User: The target is DNA-directed RNA polymerase subunit G from Fervidicoccus.

Target sequence: MTMTSLKFENLEISKISPSIIPSVFESIARSPAGLEVTFEFHAKMQLSYKEGEKLSLSISSQRLEPSGPSSLCGKATLYSIKQKEGKLIYLFSAGGLILRLSSPSQLEGLEVSTDYYFCIDMV

Starting nanobody, numbered sequentially along its chain: QVQLQESGGGLVQAGGSLRLSCAVSGIIFSDAYMYWYRQAPGKQRELVAIIFPYDMWRYADSAKGRFTISRDNTKNTVYLQMDNLKPEDTAVYYCNADDGRGAYWGQGTQVTVSS

Predicted complex (target, then binder):
């Protein structure tokens, strides 16, 4: 398998809203470069995300070390890559919770049906 | 009856490592939210790390990128790997489980980090 290490900086949370799954919330964050990251989290995870706060996202083929305070980390399967309106949509699932990346360009080293580790860090 | 049994604590010199374990019985472990907390003398109990049923986990600021939480559903056990230990990590470490029906606590395991 290809060794993969991706880092996305300066993701600003633009919206947090309830998901259709009870006690689950959806956070949408965008980078200046046009990357949009959507991720779900559960109320019991004891996270306090707010609109306007900055995040970073790391994706790796190997387990990530906690890199900053209050990291939300996981293991997710990339189950689909779709093209929509000139963007590539990467769909990951972490035990049934969604991590979705909408990118204006191809992200290198990501393969469908492959597990990746991720961490979302507050900056 | 739900039981949580911590082990792996002890005395270690600064810079050292310890691995804490918490064996759980009496719940459906794979559905449980599992927590590590710690309490130093004279201080409030504080969250260290959480591991979720969703193949996800998080760390509180107190873990400072030095701790790793993991679980083994085949052994009904949650772990806390603690590296580069400092005297300020000295505390009783508690395992806690939430299975949606209740919240359950272990008795704690002492970690003492000497300078």
């Amino acid at each position: 398998m290809t060794m993969t290490s991706l880092k996305f900086e300066n993701l600003e949370i633009s919206k947090i809203s309830p998901s259709i799954i009870p006690s689950v919330f959806e956070s949408i964050a965008r980078s200046p470069a046009g990357l949009e990251v959507t991720f779900e989290f559960h109320a019991k995870m004891q996270l306090s995300y707010k609109e306007g706060e900055k995040l970073s996202l790391s994706i790796s083929s190997q387990r990530l070390e906690p890199s900053g305070p209050s990291s939300l980390c996981g293991k997710a399967t990339l189950y689909s890559i779709k093209q929509k309106e000139g963007k590539l949509i990467y769909l990951f699932s972490a035990g049934g919770l969604i991590l979705r990346l909408s990118s204006p360009s191809q992200l290198e080293g990501l393969e469908v049906s492959t597990d990746y580790y991720f961490c979302i860090d507050m900056v | 009856q739900v039981q949580l049994q911590e082990s792996g604590g002890g005395l270690v010199q600064a810079g050292g490592s310890l691995r804490l374990s918490c064996a759980v019985s009496g719940i459906i472990f794979s559905d449980a939210y599992m927590y590590w907390y710690r309490q130093a003398p004279g201080k409030q109990r504080e969250l260290v790390a959480i591991i979720f049923p969703y193949d996800m986990w998080r760390y509180a600021d107190s873990a400072k990128g030095r701790f790793t939480i993991s679980r083994d559903n085949t052994k009904n056990t949650v772990y806390l790997q603690m590296d580069n230990l400092k005297p300020e990590d000295t505390a009783v470490y508690y395992c806690n489980a939430d299975d949606g029906r209740g919240a359950y606590w272990g008795q704690g395991t002492q970690v003492t980090v000497s300078s």

All structures and binding outcomes here are predictions from models of the complex, not measurements.

What does the binder mutation R58→S do?

Reply: Predicted affinity decreases sharply. In the starting design, R58 of CDR2 hydrogen-bonds to the backbone of target M45 and lies against target L47. With serine, the binder has no reliable modeled placement, possibly because so short a side chain cannot replace those contacts. The starting design remains the reference, the best so far, on which each variant is built and against which it is judged.

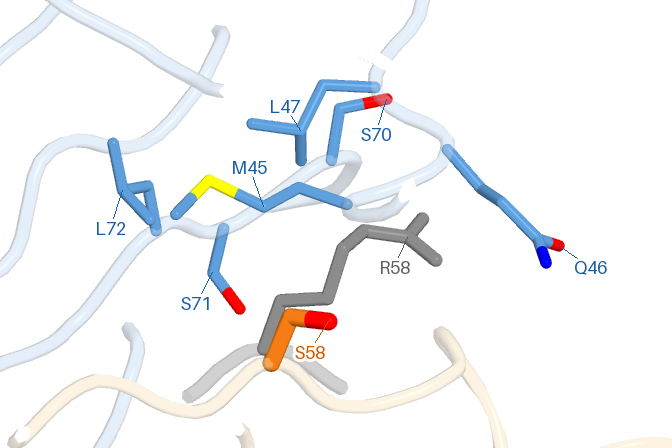
R58→S, with the old side chain in gray, the new one in orange, and target M45, Q46, L47, S70, S71 and L72 in blue. Each close-up shows one of several predicted models, with close polar atoms joined by dashes; the discussion ignores those that don't recur across predictions.

User: What about D31→G?

Reply: Predicted affinity is essentially unchanged. Neither aspartate nor glycine makes a lasting target contact from this CDR1 position, which probably explains why removing the charge matters little. The reference keeps D31.

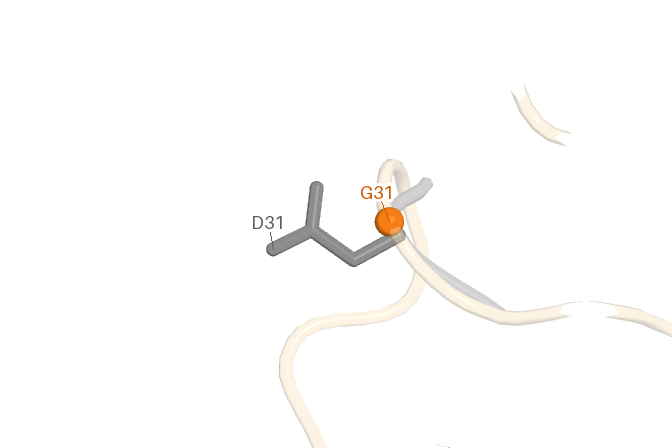
D31→G, with no target residue near enough to be drawn.

User: How does W57→Q/D98→I fare?

Reply: It brings a large decrease in predicted affinity. W57 in CDR2 rests against target R63, C73, G74 and Y117, and its backbone hydrogen-bonds to that of C73. D98 in CDR3 forms a salt bridge with target K44. The variant gives up both an aromatic surface and a complementary charge, and yields no dependable complex. This pair alone cannot show which loss matters more.

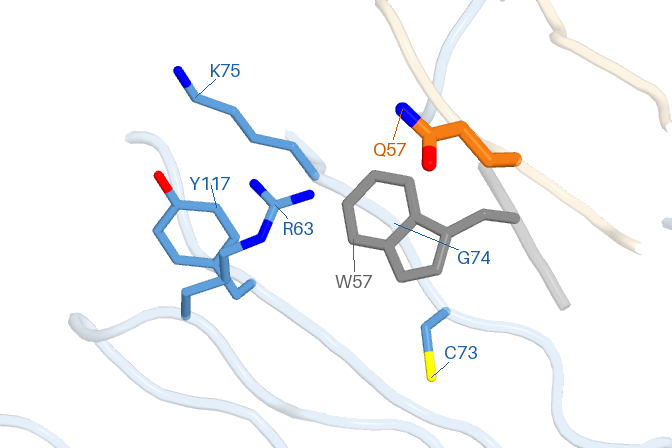
W57→Q with target R63, C73, G74, K75 and Y117.

User: And W57→T/Y59→F?

Reply: Again, predicted affinity decreases steeply. Small, branched threonine replaces the broad tryptophan ring, while Y59, a CDR2 residue lying against target P66, loses its hydroxyl. The modeled arrangement is too uncertain to describe new contacts, and the two effects cannot be separated here.

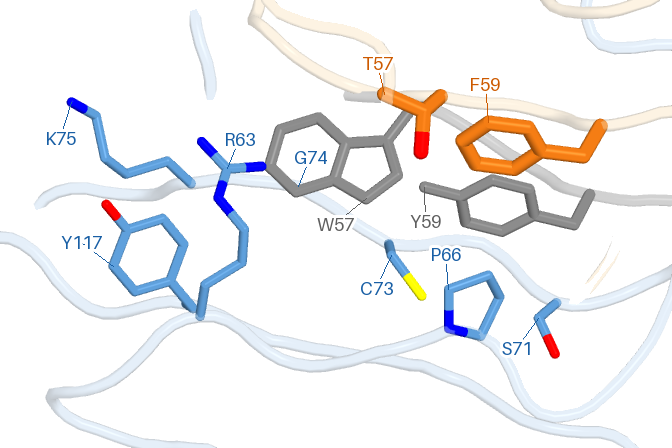
W57→T/Y59→F with target R63, P66, S71, C73, G74, K75 and Y117.

User: What does W57→Q do by itself?

Reply: Predicted affinity decreases greatly, and no convincing binding position emerges. This mutation is therefore damaging even with binder D98 intact. Glutamine could in principle keep the backbone hydrogen bond to target C73, so the likely loss is the large, flat ring that covers the target around R63, G74 and Y117.

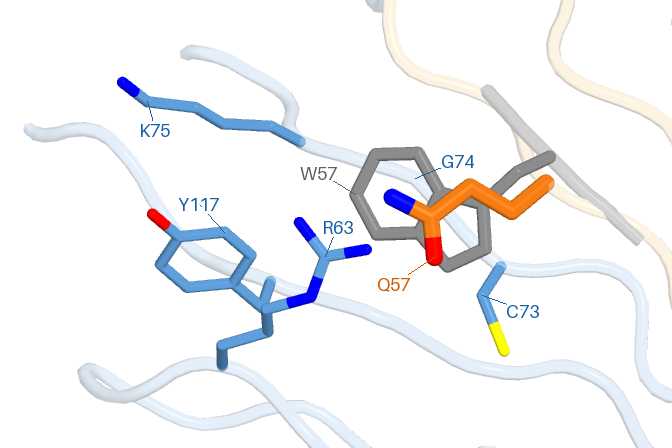
W57→Q laid onto the earlier design's pose, with target R63, C73, G74, K75 and Y117.

User: What happens with M56→F?

Reply: The result is a large decrease in predicted affinity. M56 in CDR2 fits into a mostly hydrophobic patch formed by target M45, L72, G74, A94, L97 and F118. Phenylalanine is also hydrophobic, yet the variant cannot be placed with confidence. Its rigid ring may not fit a space that a slender, flexible chain can follow.

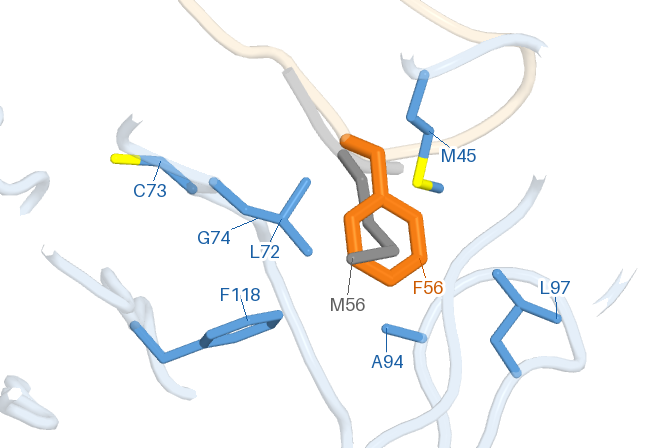
M56→F with target M45, L72, C73, G74, A94, L97 and F118.

User: How about Y59→F alone?

Reply: Predicted affinity decreases. Tyrosine sits against target P66, whereas phenylalanine only grazes target P66 and S71. Binder M56 also loses contact with target L97, and binder D61 loses its hydrogen bond to the backbone of target S70. The hydroxyl may help seat this edge of the interface, although it shows no hydrogen bond to the target in the reference.

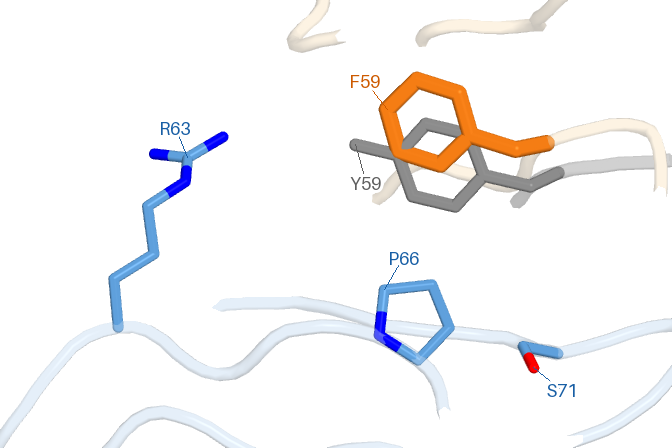
Y59→F with target R63, P66 and S71.

User: And Y59→H?

Reply: This also decreases predicted affinity. Histidine merely brushes target P66 and S71, and added packing between binder D98 and target K44 does not compensate. Both replacements are shorter than tyrosine, suggesting that its full reach matters. The starting design is still the reference.

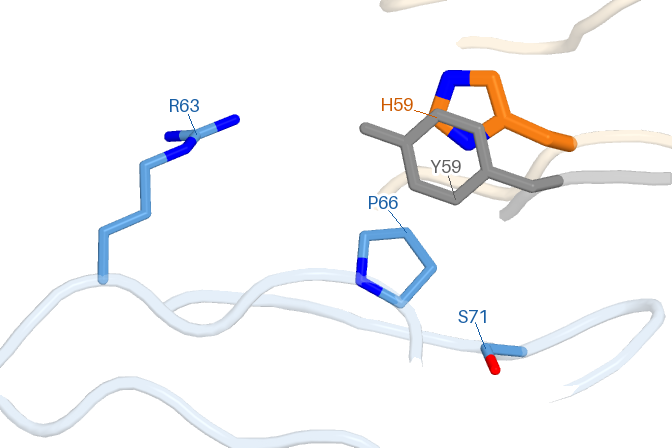
Y59→H with target R63, P66 and S71.

User: What does Y33→F/F52→M do?

Reply: Predicted affinity increases, and this variant becomes the reference. In CDR1, F33 keeps the tyrosine's contacts with target H42 and K44 and adds target M45. In CDR2, M52 still touches target M45 and now reaches target L97.

Elsewhere, binder Y35 gains a hydrogen bond to the backbone of target K44, binder Y37 gains one to target Q46, and binder R58 settles against target M45. Binder Y54 loses its contacts with target H42, M45 and L97. Slimmer side chains may let the binder sit better around target M45, but neither mutation can be credited separately.

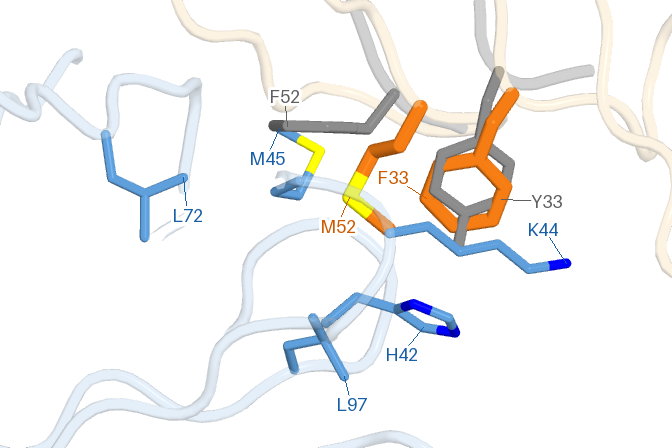
Y33→F/F52→M with target H42, K44, M45, L72 and L97.

User: How does M56→Q compare with that reference?

Reply: Predicted affinity stays about level. Glutamine retains methionine's contacts with target L72, A94 and F118, loses target L97, and hydrogen-bonds to the backbone of target A94. That bond may offset the lost packing. Together with the phenylalanine result on the earlier reference, this suggests that shape and flexibility count for more here than hydrophobicity alone. M56 stays.

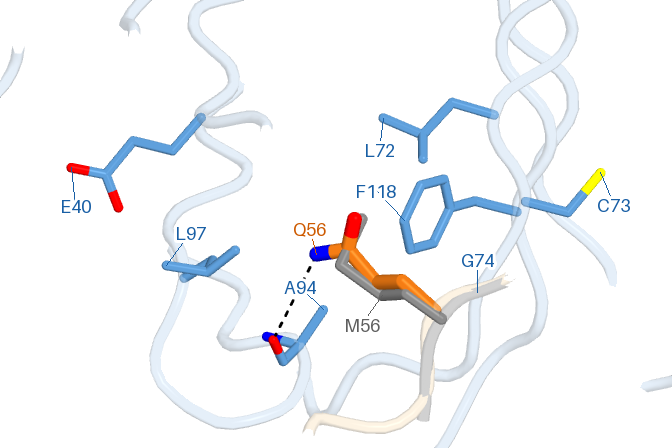
M56→Q with target E40, L72, C73, G74, A94, L97 and F118.

User: What about F33→V/R58→H?

Reply: The pair decreases predicted affinity. V33 touches target K44 but misses target H42 and M45, which the ring reached. H58 keeps target L47, meets target S70 and hydrogen-bonds to the backbone of target S71, but lacks arginine's bond and packing with target M45. Contacts also shift at binder M52, Y54 and M56. Reduced coverage of target M45 from positions 33 and 58 is a plausible cause, though their shares are unknown.

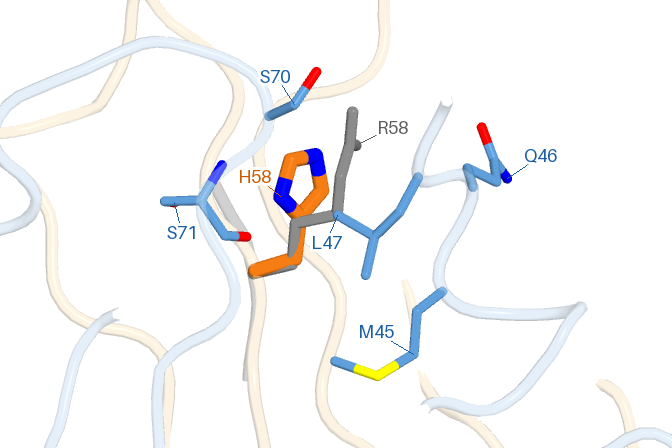
R58→H with target M45, Q46, L47, S70 and S71.

User: What is the effect of R58→I?

Reply: Predicted affinity decreases here too. Isoleucine preserves packing with target M45 and L47 and adds target L72, but its side chain cannot donate a hydrogen bond to the M45 backbone. Among other shifts, binder F33 loses target M45 while binder M56 gains it. Hydrophobic contact seems a poor substitute for arginine's long reach and polar tip, and the reference keeps R58.

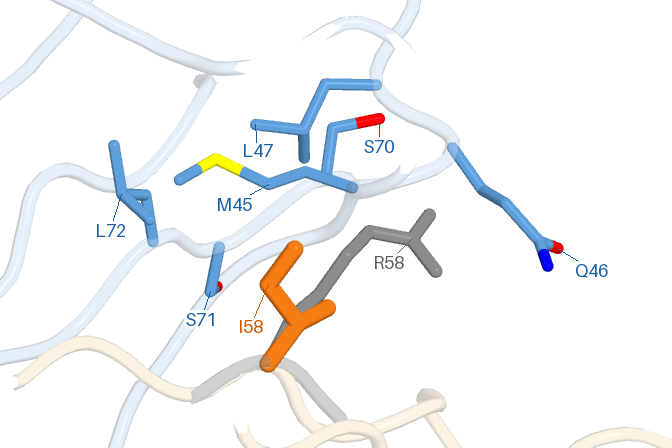
R58→I with target M45, Q46, L47, S70, S71 and L72.

User: How does M52→D fare?

Reply: Predicted affinity increases greatly, making this the new reference. Aspartate keeps methionine's contact with target M45 but no longer reaches target L97, which binder Y54 touches again. Binder D55 stops packing against target K75. No new salt bridge or hydrogen bond to the target appears, so the contacts do not explain the size of the gain. A short polar side chain might favor a useful CDR2 shape.

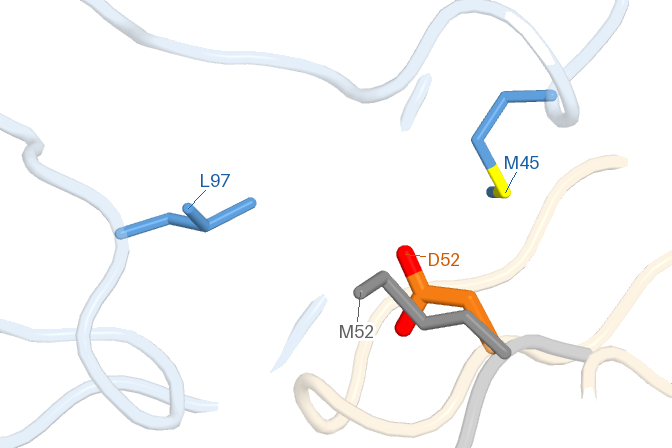
M52→D with target M45 and L97.

User: And D52→E?

Reply: There is a steep decrease in predicted affinity. Both residues touch target M45, so the contacts again offer no explanation. Glutamate carries the same charge on a chain one methylene longer, which suggests that the position of the carboxylate matters and negative charge alone is insufficient.

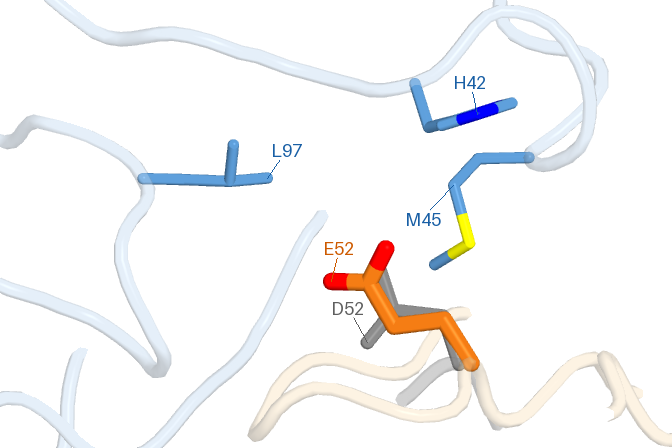
D52→E with target H42, M45 and L97.

User: What happens with D52→N/R58→A?

Reply: Predicted affinity decreases, so D52 and R58 stay. N52 touches target M45 as aspartate does. A58 loses the hydrogen bond to the target M45 backbone and only skims target M45, L47 and S71, while the binder's own L47 gains contact with target Q46. Losing arginine fits the earlier decreases at position 58, but neutralizing position 52 may contribute too.

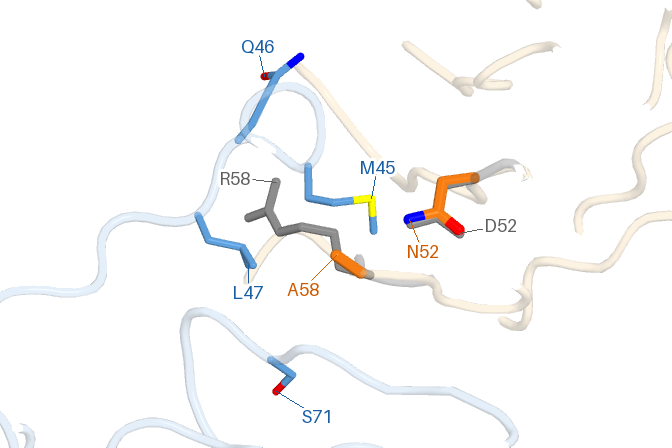
D52→N/R58→A with target M45, Q46, L47 and S71.

User: What about D55→S?

Reply: Predicted affinity increases, and the mutation is carried forward. Both residues make the same backbone-to-backbone hydrogen bond from CDR2 to target K75, so the contacts leave the gain unexplained. Aspartate forms no salt bridge with that lysine, and a small neutral serine may simply be easier to accommodate.

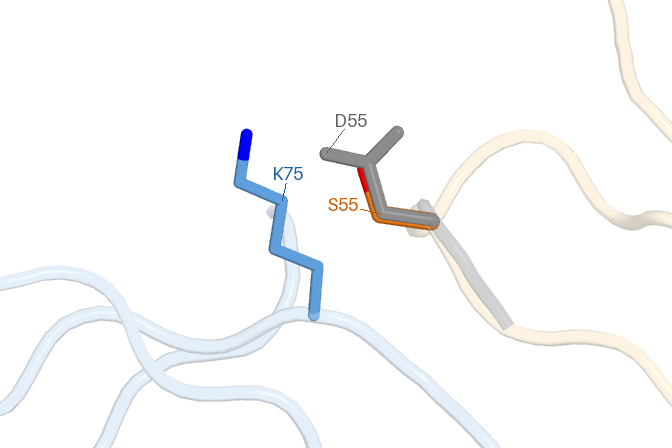
D55→S with target K75.

User: Which design is best overall?

Reply: The design carrying Y33→F/F52→D/D55→S, which has a confidently modeled interface and a large increase in predicted affinity over the start.

Final sequence: QVQLQESGGGLVQAGGSLRLSCAVSGIIFSDAFMYWYRQAPGKQRELVAIIDPYSMWRYADSAKGRFTISRDNTKNTVYLQMDNLKPEDTAVYYCNADDGRGAYWGQGTQVTVSS

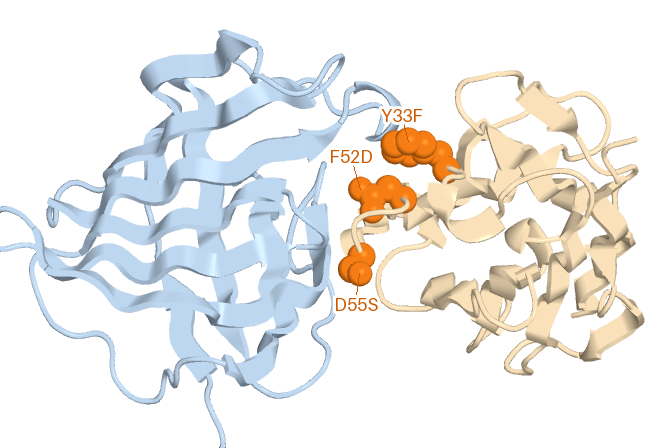
The whole final complex, with the target in pale blue, the binder in pale orange, and side chains that differ from the start as orange spheres.

User: What does this target want from a binder?

Reply: The predictions favor an interface centered on CDR2, with binder positions 55 and 57 pairing backbone to backbone with the target strand at K75 and C73. They favor tryptophan's broad ring at 57 and a flexible, unbranched methionine or glutamine at 56, facing target L72, A94 and F118. Arginine suits 58, where it reaches the target M45 backbone. Tyrosine suits 59, lying against target P66 and, in the final model, hydrogen-bonding to target R63.

Around target H42 to Q46, the best design uses phenylalanine at 33, though that mutation is never assessed alone, along with packing from binder I50, hydrogen bonds from binder Y35 and Y37, and a salt bridge from binder D98 to target K44. Aspartate is strongly favored at binder position 52 and serine is preferred at 55, for reasons the contacts do not reveal.

For the binder, the predictions argue against glutamate at 52, a rigid phenylalanine ring at 56, smaller polar residues at 57, shorter side chains at 58, and phenylalanine or histidine at 59.